Biochemist: Our target is the cyanobacterial endoribonuclease YoeB, with this sequence: MTKNKSSQDKAKSTVHRTSDFSPRFQQERDWWNKQKSNKASKVFKLVKAVEQDPFHGLGKPEPLKYVGADTWSRRIDLEHRLVYRVHSNYIEFIACRYHYNAK

We start from an 83-residue minibinder: MKWYVTESGNLRAWLPMKNGKEVFATIIRLMKDVFSIDVYENKDDDDPLVSVQVKVKSIKEVLEIGEKVLKEEVKKQNEKEAQ

This is the structural model for those sequences.
Amino acid sequence: MTKNKSSQDKAKSTVHRTSDFSPRFQQERDWWNKQKSNKASKVFKLVKAVEQDPFHGLGKPEPLKYVGADTWSRRIDLEHRLVYRVHSNYIEFIACRYHYNAK
Amino acid sequence: MKWYVTESGNLRAWLPMKNGKEVFATIIRLMKDVFSIDVYENKDDDDPLVSVQVKVKSIKEVLEIGEKVLKEEVKKQNEKEAQ
């Protein structure tokens, strides 16, 4: 009896996590909403994709190898990333805008 | 090599290929001391030609690595176009 691949996929998809939106993420999301561009919509779609599957999907999910386990990014555009951390029972949305203001 | 600050506050540099097109690198700070160096052929591309994550303590070091990454990618692209 061969294992049903859809049963295996179903078992993986039963891990449910809530979402936690950090203060930084909320401020940056608000900034995107003010920009009158489709980037705010892109951020929203990426958040939904992360909530559905934090490790696969839209935006080329990549682990941030120097930051520690389960911190990931997805691409918004050339200069911006959605950054989030996956915990056992929740997803921590950390940032969705990058600007290196140390300049 | 000259690195310019983008309107978003990140760093960018360009180099020409032999065919007259330019490739460019963008350096983005992901976290404290952690940067992504992405090289693109076109600004409209979703995917870079190469993306390298580095952990470095200084801006000077990230610019040096970024220059190396960009130069290596231009060399690869010139060789690809010659074939």

Where does it sit?

Structural biologist: Its strands lie against a site made mostly of target loops. The target offers charges at Lys60, Glu62, Arg75, Glu79 and Arg81, and nonpolar or aromatic surface at Leu64, Tyr66, Val67, Leu78, Tyr98 and Tyr100. All structures and binding effects here are computed, not measured, and may be mistaken.

Biochemist: What happens to binding if we go with L11F?

Structural biologist: It is predicted to stay roughly unchanged. Neither leucine nor phenylalanine at this strand 2 position keeps steady contact with the target, which probably explains the indifference. The starting design remains the incumbent, our best so far.

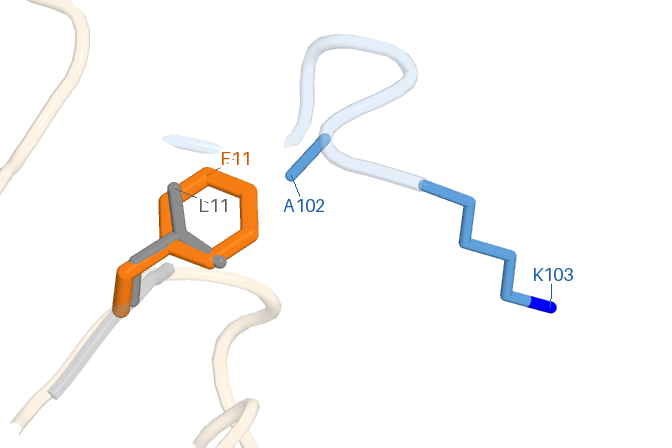
L11F is shown with the old side chain gray, the new one orange, and target residues Ala102 and Lys103 blue. In every panel, a dashed line is a polar contact in that particular model; the discussion ignores those that don't recur across predictions.

Biochemist: Does T26L+L30A gain or lose affinity?

Structural biologist: It loses predicted affinity. On binder strand 3, Leu26 rests against target Leu78 and Glu79, but Ala30 gives up leucine's contacts with target Tyr98 for His99. The binder shifts, and its Arg12 loses a salt bridge to target Glu79.

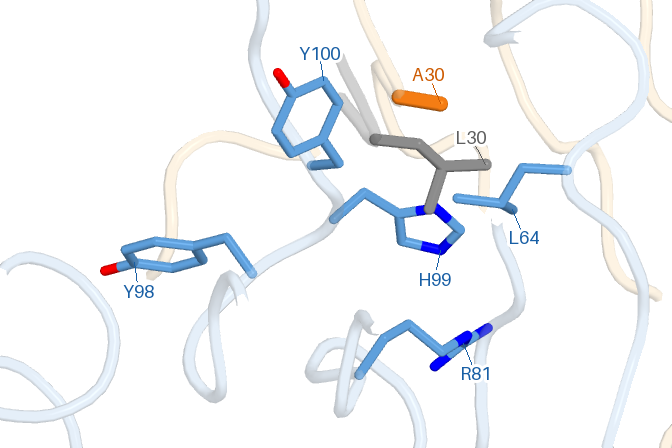
L30A is shown with target Leu64, Tyr98 and His99.

Biochemist: Does G9E+L30V+S36Q+D47E enhance binding?

Structural biologist: No, it reduces predicted binding. The binder's Gln36 adds hydrogen bonds to target Glu62 and Arg81, and its Glu47 keeps the salt bridge to target Lys60. However, binder positions 9 and 30 lose backbone hydrogen bonds to target Tyr100 and Tyr98, which may outweigh those additions.

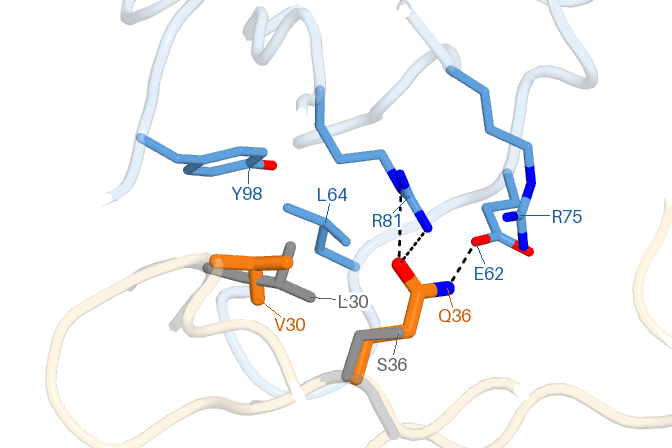
L30V and S36Q are shown with target Glu62, Leu64, Arg81 and Tyr98.

Biochemist: What happens with N10A?

Structural biologist: Predicted binding improves, making this mutant the incumbent. On binder strand 2, Asn10 hydrogen-bonds to target Glu79 and the Tyr98 backbone, whereas alanine simply nestles against Glu79. The smaller side chain may let its neighbours settle: binder Ser8 now bonds to target Glu79 and takes over the backbone pairing with Tyr100, while binder Arg29 bonds through its backbone to target Tyr98.

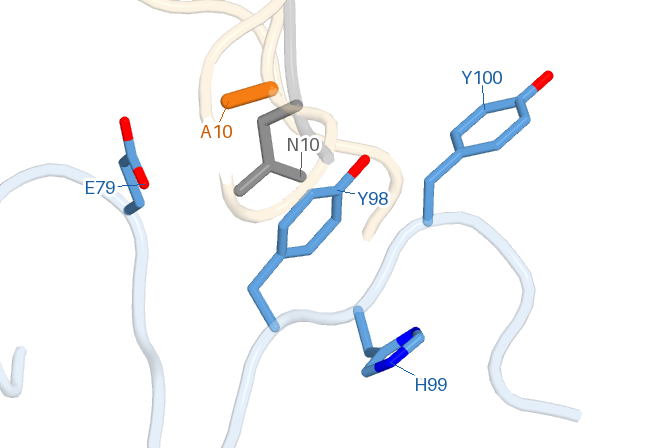
N10A is shown with target Glu79, Tyr98 and Tyr100.

Biochemist: Explain whether R12F+D45N+S51E+Q53T gains or loses affinity against that incumbent.

Structural biologist: It loses a great deal in the prediction. Binder Phe12 cannot form arginine's salt bridge to target Glu79, and binder Thr53 lacks glutamine's bonds to the target backbone at Pro63 and Lys65. Binder Glu51 pairs with target Arg75, but also approaches the like-charged Glu62.

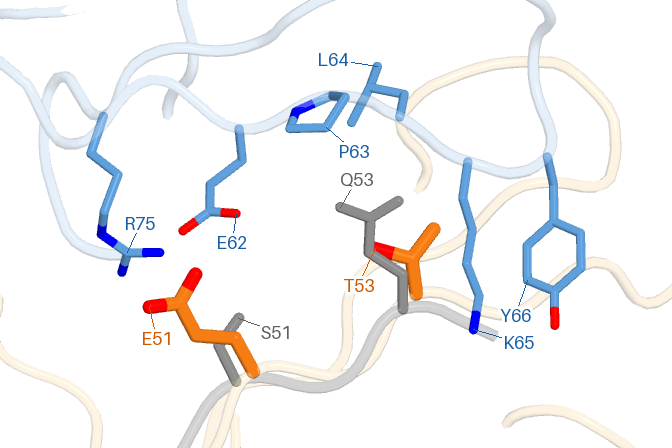
Q53T and S51E are shown with target Glu62, Pro63, Lys65 and Arg75.

Biochemist: Does R12E+R29E enhance binding?

Structural biologist: No, modelled binding weakens. Binder Glu29 keeps the backbone bond to target Tyr98, but binder Glu12 replaces a salt bridge with a negative charge beside target Glu79. Repulsion is a plausible cause, though the mutations aren't separated here.

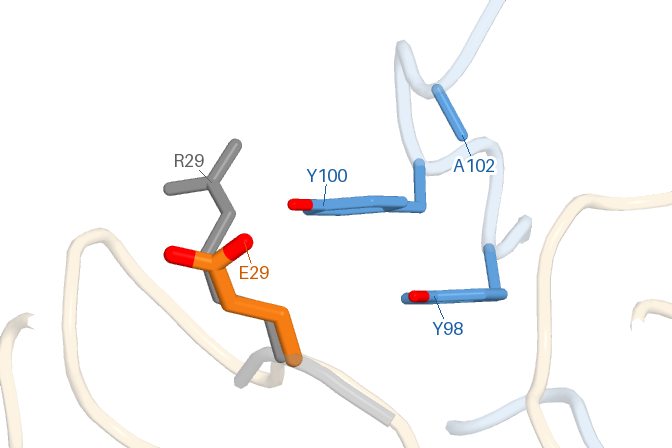
R29E is shown with target Tyr98 and Tyr100.

Biochemist: What if we go with G9V+Y40M+K43T+K55I?

Structural biologist: Predicted binding gets much weaker. The new side chains all find something to touch among target Tyr100, Leu78 and Tyr66. Yet Met40, on binder strand 4, lacks the tyrosine hydroxyl that can bond to target Arg75, and valine may fit the backbone at position 9 less easily than glycine.

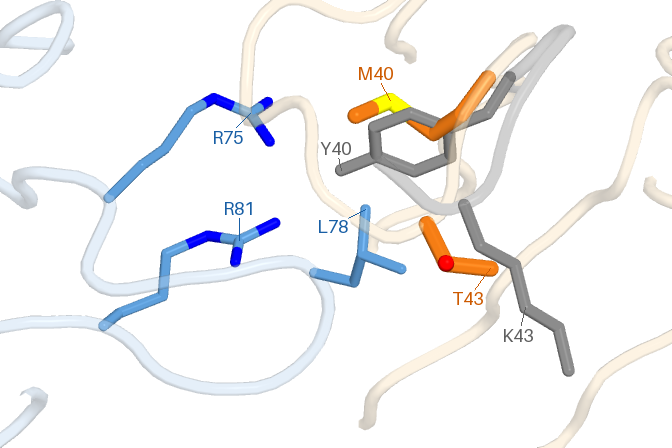
Y40M and K43T are shown with target Arg75, Leu78 and Arg81.

Biochemist: Does R29E+D45E+Q53S+K55R gain or lose affinity?

Structural biologist: It is expected to lose affinity. On binder strand 5, Arg55 gains a bond to the target's Tyr66 backbone, but serine at 53 seems too short to reach the backbone of target Pro63 and Lys65. Binder position 29 also loses its hydrogen bonds, while binder Glu45 leans on target Leu78.

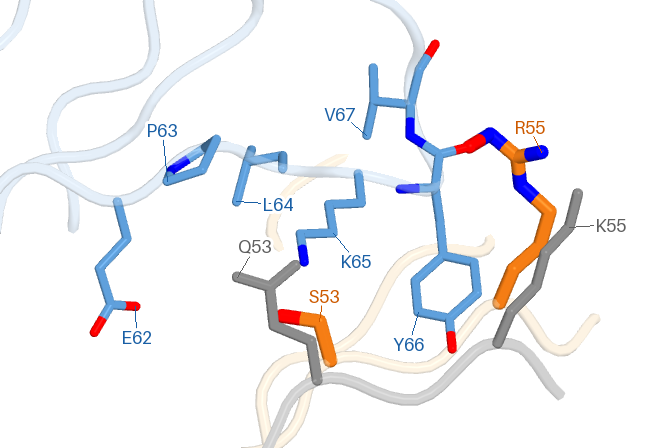
Q53S and K55R are shown with target Pro63, Lys65 and Tyr66.

Biochemist: Does D47Y+S51D strengthen binding?

Structural biologist: No, predicted binding is essentially unaltered, so the incumbent stays. Tyr47, in a binder loop, lies against target Gly59 and Lys60. Binder Asp51 trades serine's hydrogen bond for salt bridges to target Lys60 and Arg75, but the target's nearby Glu62 may cancel that benefit.

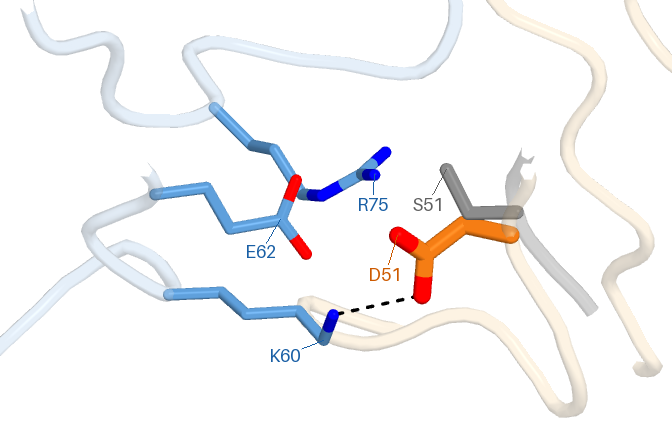
S51D is shown with target Lys60, Glu62 and Arg75.

Biochemist: What happens to binding with R29E+V54A?

Structural biologist: It improves in the prediction, and both mutations carry forward. Binder Glu29 keeps the backbone bond to target Tyr98 and rests against Tyr100 instead of bonding to its backbone. Binder position 54 only grazes target Tyr66 before and after, while binder Val34 and Gln53 gain packing against target Val67 and Tyr66. Neither mutation alone can take the credit.

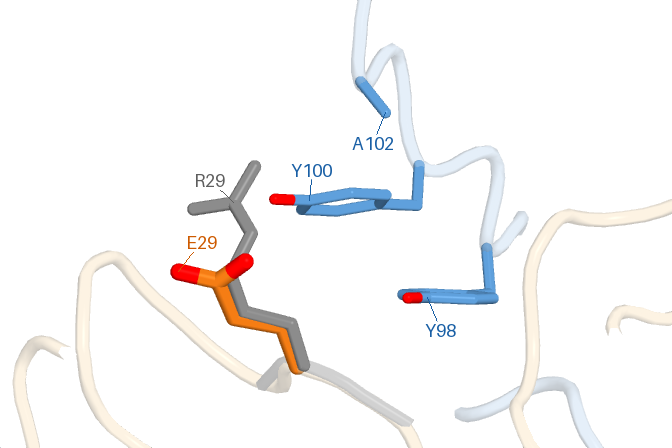
R29E is shown with target Tyr98, Tyr100 and Ala102.

Biochemist: Explain whether T6S+S8N+T26V+K43E gains or loses affinity.

Structural biologist: It gains predicted affinity and becomes the incumbent. Asn8, in a binder loop, keeps serine's bonds to target Glu79 and Tyr100, and also reaches target His80 to bond and pack there. Binder Ser6 still bonds to target Glu79, and binder Val26 and Glu43 remain marginal. Asparagine's longer reach is a tempting explanation, but it isn't isolated.

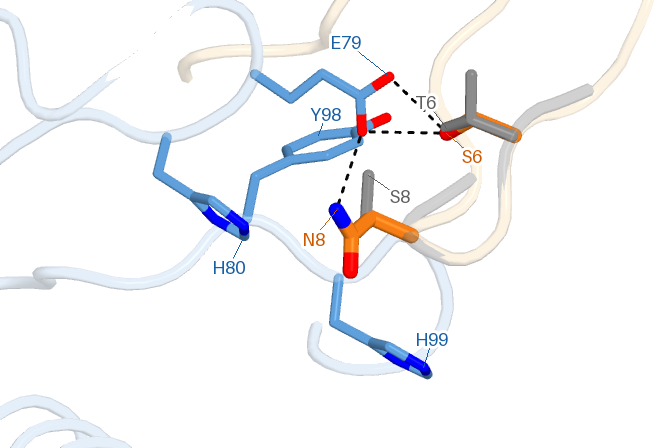
S8N and T6S are shown with target Glu79 and His80.

Biochemist: Does V26I+E29Q+P48I+K55R enhance binding?

Structural biologist: No, it sharply reduces computed binding. Ile26, Gln29 and Arg55 on the binder each add contact, but its Ile48 loses proline's packing against target Arg75, perhaps also loosening that binder loop. Binder Phe24 and Val34 lose their hold on target Leu78 and Val67 too.

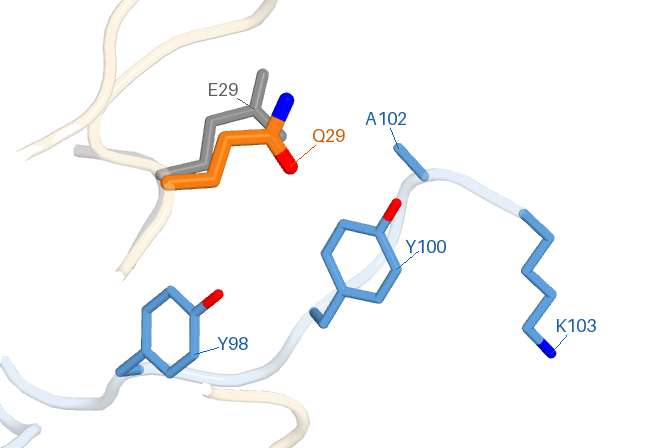
E29Q is shown with target Tyr98 and Tyr100.

Biochemist: What does I28L+S36L+Y40Q+D46Y do to binding?

Structural biologist: It is predicted to weaken it. Binder Leu28 preserves isoleucine's contacts, and binder Leu36 and Tyr46 meet target Arg81 and Lys42. But binder Gln40 loses the hydrogen bond to target Arg75, as methionine does. That repetition suggests tyrosine matters, although both replacements come with other mutations.

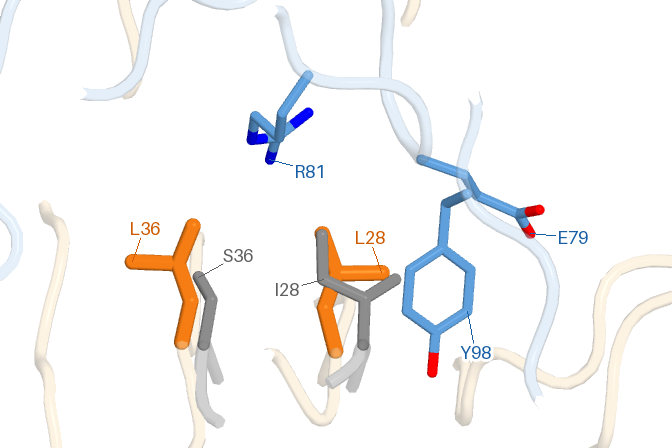
I28L and S36L are shown with target Glu79, Arg81 and Tyr98.

Biochemist: Does Q53K gain or lose affinity?

Structural biologist: It loses modelled affinity. Lysine makes a salt bridge to target Glu62, but abandons glutamine's bonds to the target backbone and its packing along Leu64, Lys65 and Tyr66. An amide both donates and accepts hydrogen bonds, which probably suits this loop better than a charge does.

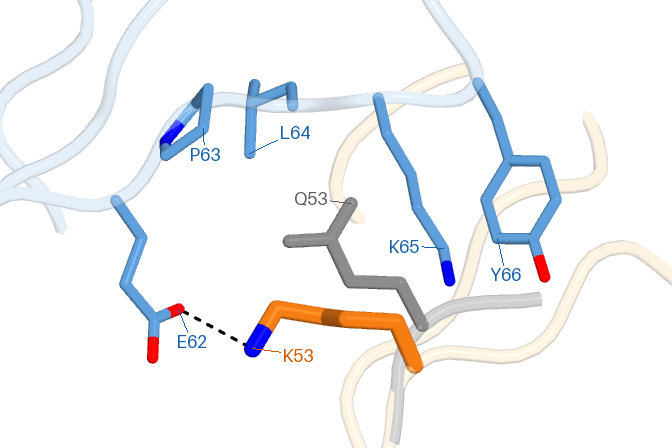
Q53K is shown with target Glu62, Pro63, Leu64 and Lys65.

Biochemist: Does A54W enhance binding?

Structural biologist: No, predicted binding drops. Like alanine, tryptophan at this strand 5 position hardly meets target Tyr66. Elsewhere, binder Asn8 loses packing against target His80, but the local contacts don't explain the result.

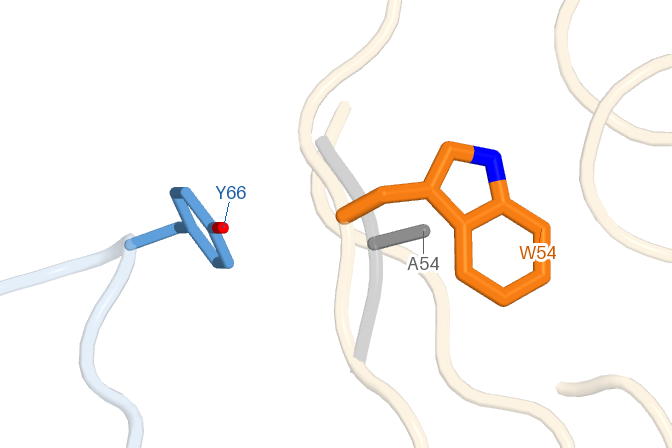
A54W is shown with target Tyr66.

Biochemist: What happens if we go with G9L+R12N?

Structural biologist: Binding is expected to get far weaker. On binder strand 2, Leu9 gains a backbone bond to target Tyr98, while binder Asn12 offers target Glu79 a neutral hydrogen bond in place of a salt bridge. The lost charge, the lost glycine flexibility or both could be responsible.

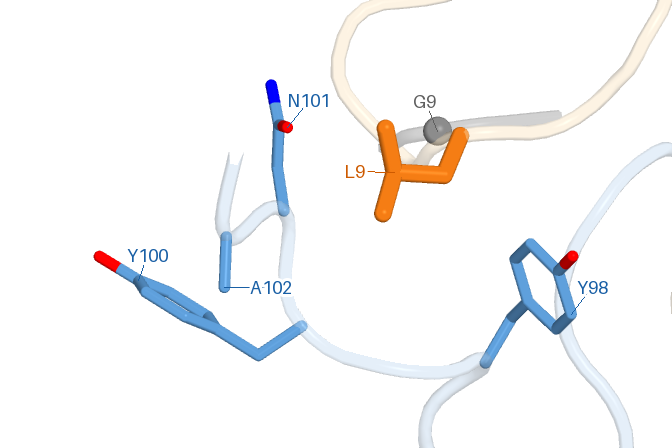
G9L is shown with target Tyr98 and Tyr100.

Biochemist: Does Q53Y gain or lose affinity compared with the incumbent?

Structural biologist: It loses predicted affinity. Tyrosine keeps the packing along target Leu64, Lys65 and Tyr66 and bonds to Glu62, yet the bonds to the target backbone disappear. Together with Q53K, that suggests those bonds are what make glutamine valuable.

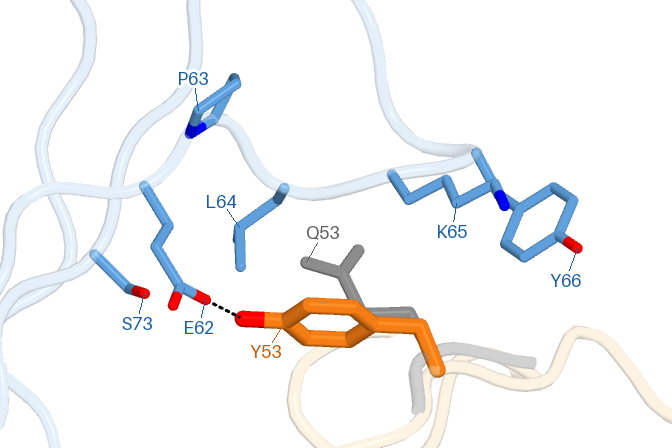
Q53Y is shown with target Glu62, Pro63, Lys65 and Tyr66.

Biochemist: Does E29D+D38Y improve binding?

Structural biologist: No, computed binding falls steeply. Binder Asp29 retains the backbone bond to target Tyr98. On binder strand 4, Tyr38 still touches and bonds to target Arg81, but aspartate's salt bridges to both Arg75 and Arg81 are gone. Depriving two arginines of their counter-charge is the likelier cause.

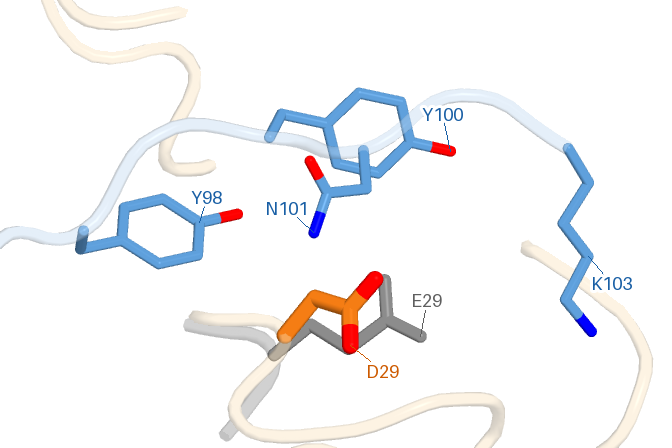
E29D is shown with target Tyr98 and Tyr100.

Biochemist: What happens with A10D+F24S?

Structural biologist: Predicted binding gets much weaker. Binder Asp10 presses a negative charge against target Glu79, where alanine is neutral. Ser24, on binder strand 3, loses phenylalanine's hydrophobic contact with target Leu78. Either could be costly.

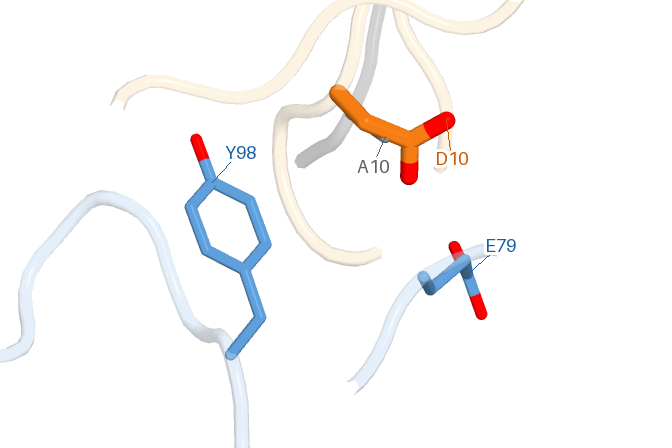
A10D is shown with target Glu79 and Tyr98.

Biochemist: Which design comes out best overall?

Structural biologist: The incumbent carrying T6S+S8N+N10A+T26V+R29E+K43E+V54A. It is predicted to bind far better than the starting design, and its interface is modelled with confidence. Its sequence is: MKWYVSENGALRAWLPMKNGKEVFAVIIELMKDVFSIDVYENEDDDDPLVSVQAKVKSIKEVLEIGEKVLKEEVKKQNEKEAQ

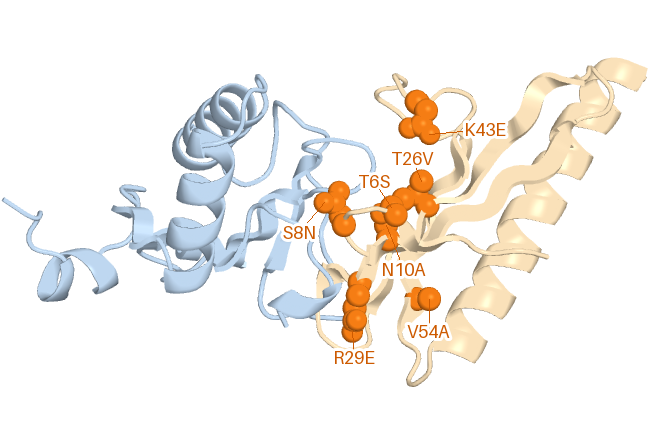
The final complex shows the target in pale blue and the binder in pale orange, with side chains that differ from the start as orange spheres.

Biochemist: So what does this target want from a binder?

Structural biologist: The predictions favor surrounding target Glu79 with hydrogen-bonding side chains at binder positions 6 and 8, a small neutral alanine at 10 and a positive arginine at 12. Opposite the target's Arg75 and Arg81, they favor a carboxylate at binder position 38, supported by tyrosine at 40. Glutamine at binder position 53 suits the target's exposed loop backbone. Alanine at 10 and glutamine at 53 have support from single mutations; the rest is inferred from combinations.

They also favor keeping the backbone bonds to target Tyr98 and Tyr100, and the packing of binder Phe24, Val34 and Pro48 against target Leu78, Val67 and Arg75, respectively. They disfavor acids beside target Glu79, tryptophan at binder position 54 and, less certainly, replacing binder Gly9. Mutants that add contacts while giving up these well-matched ones generally lose predicted affinity.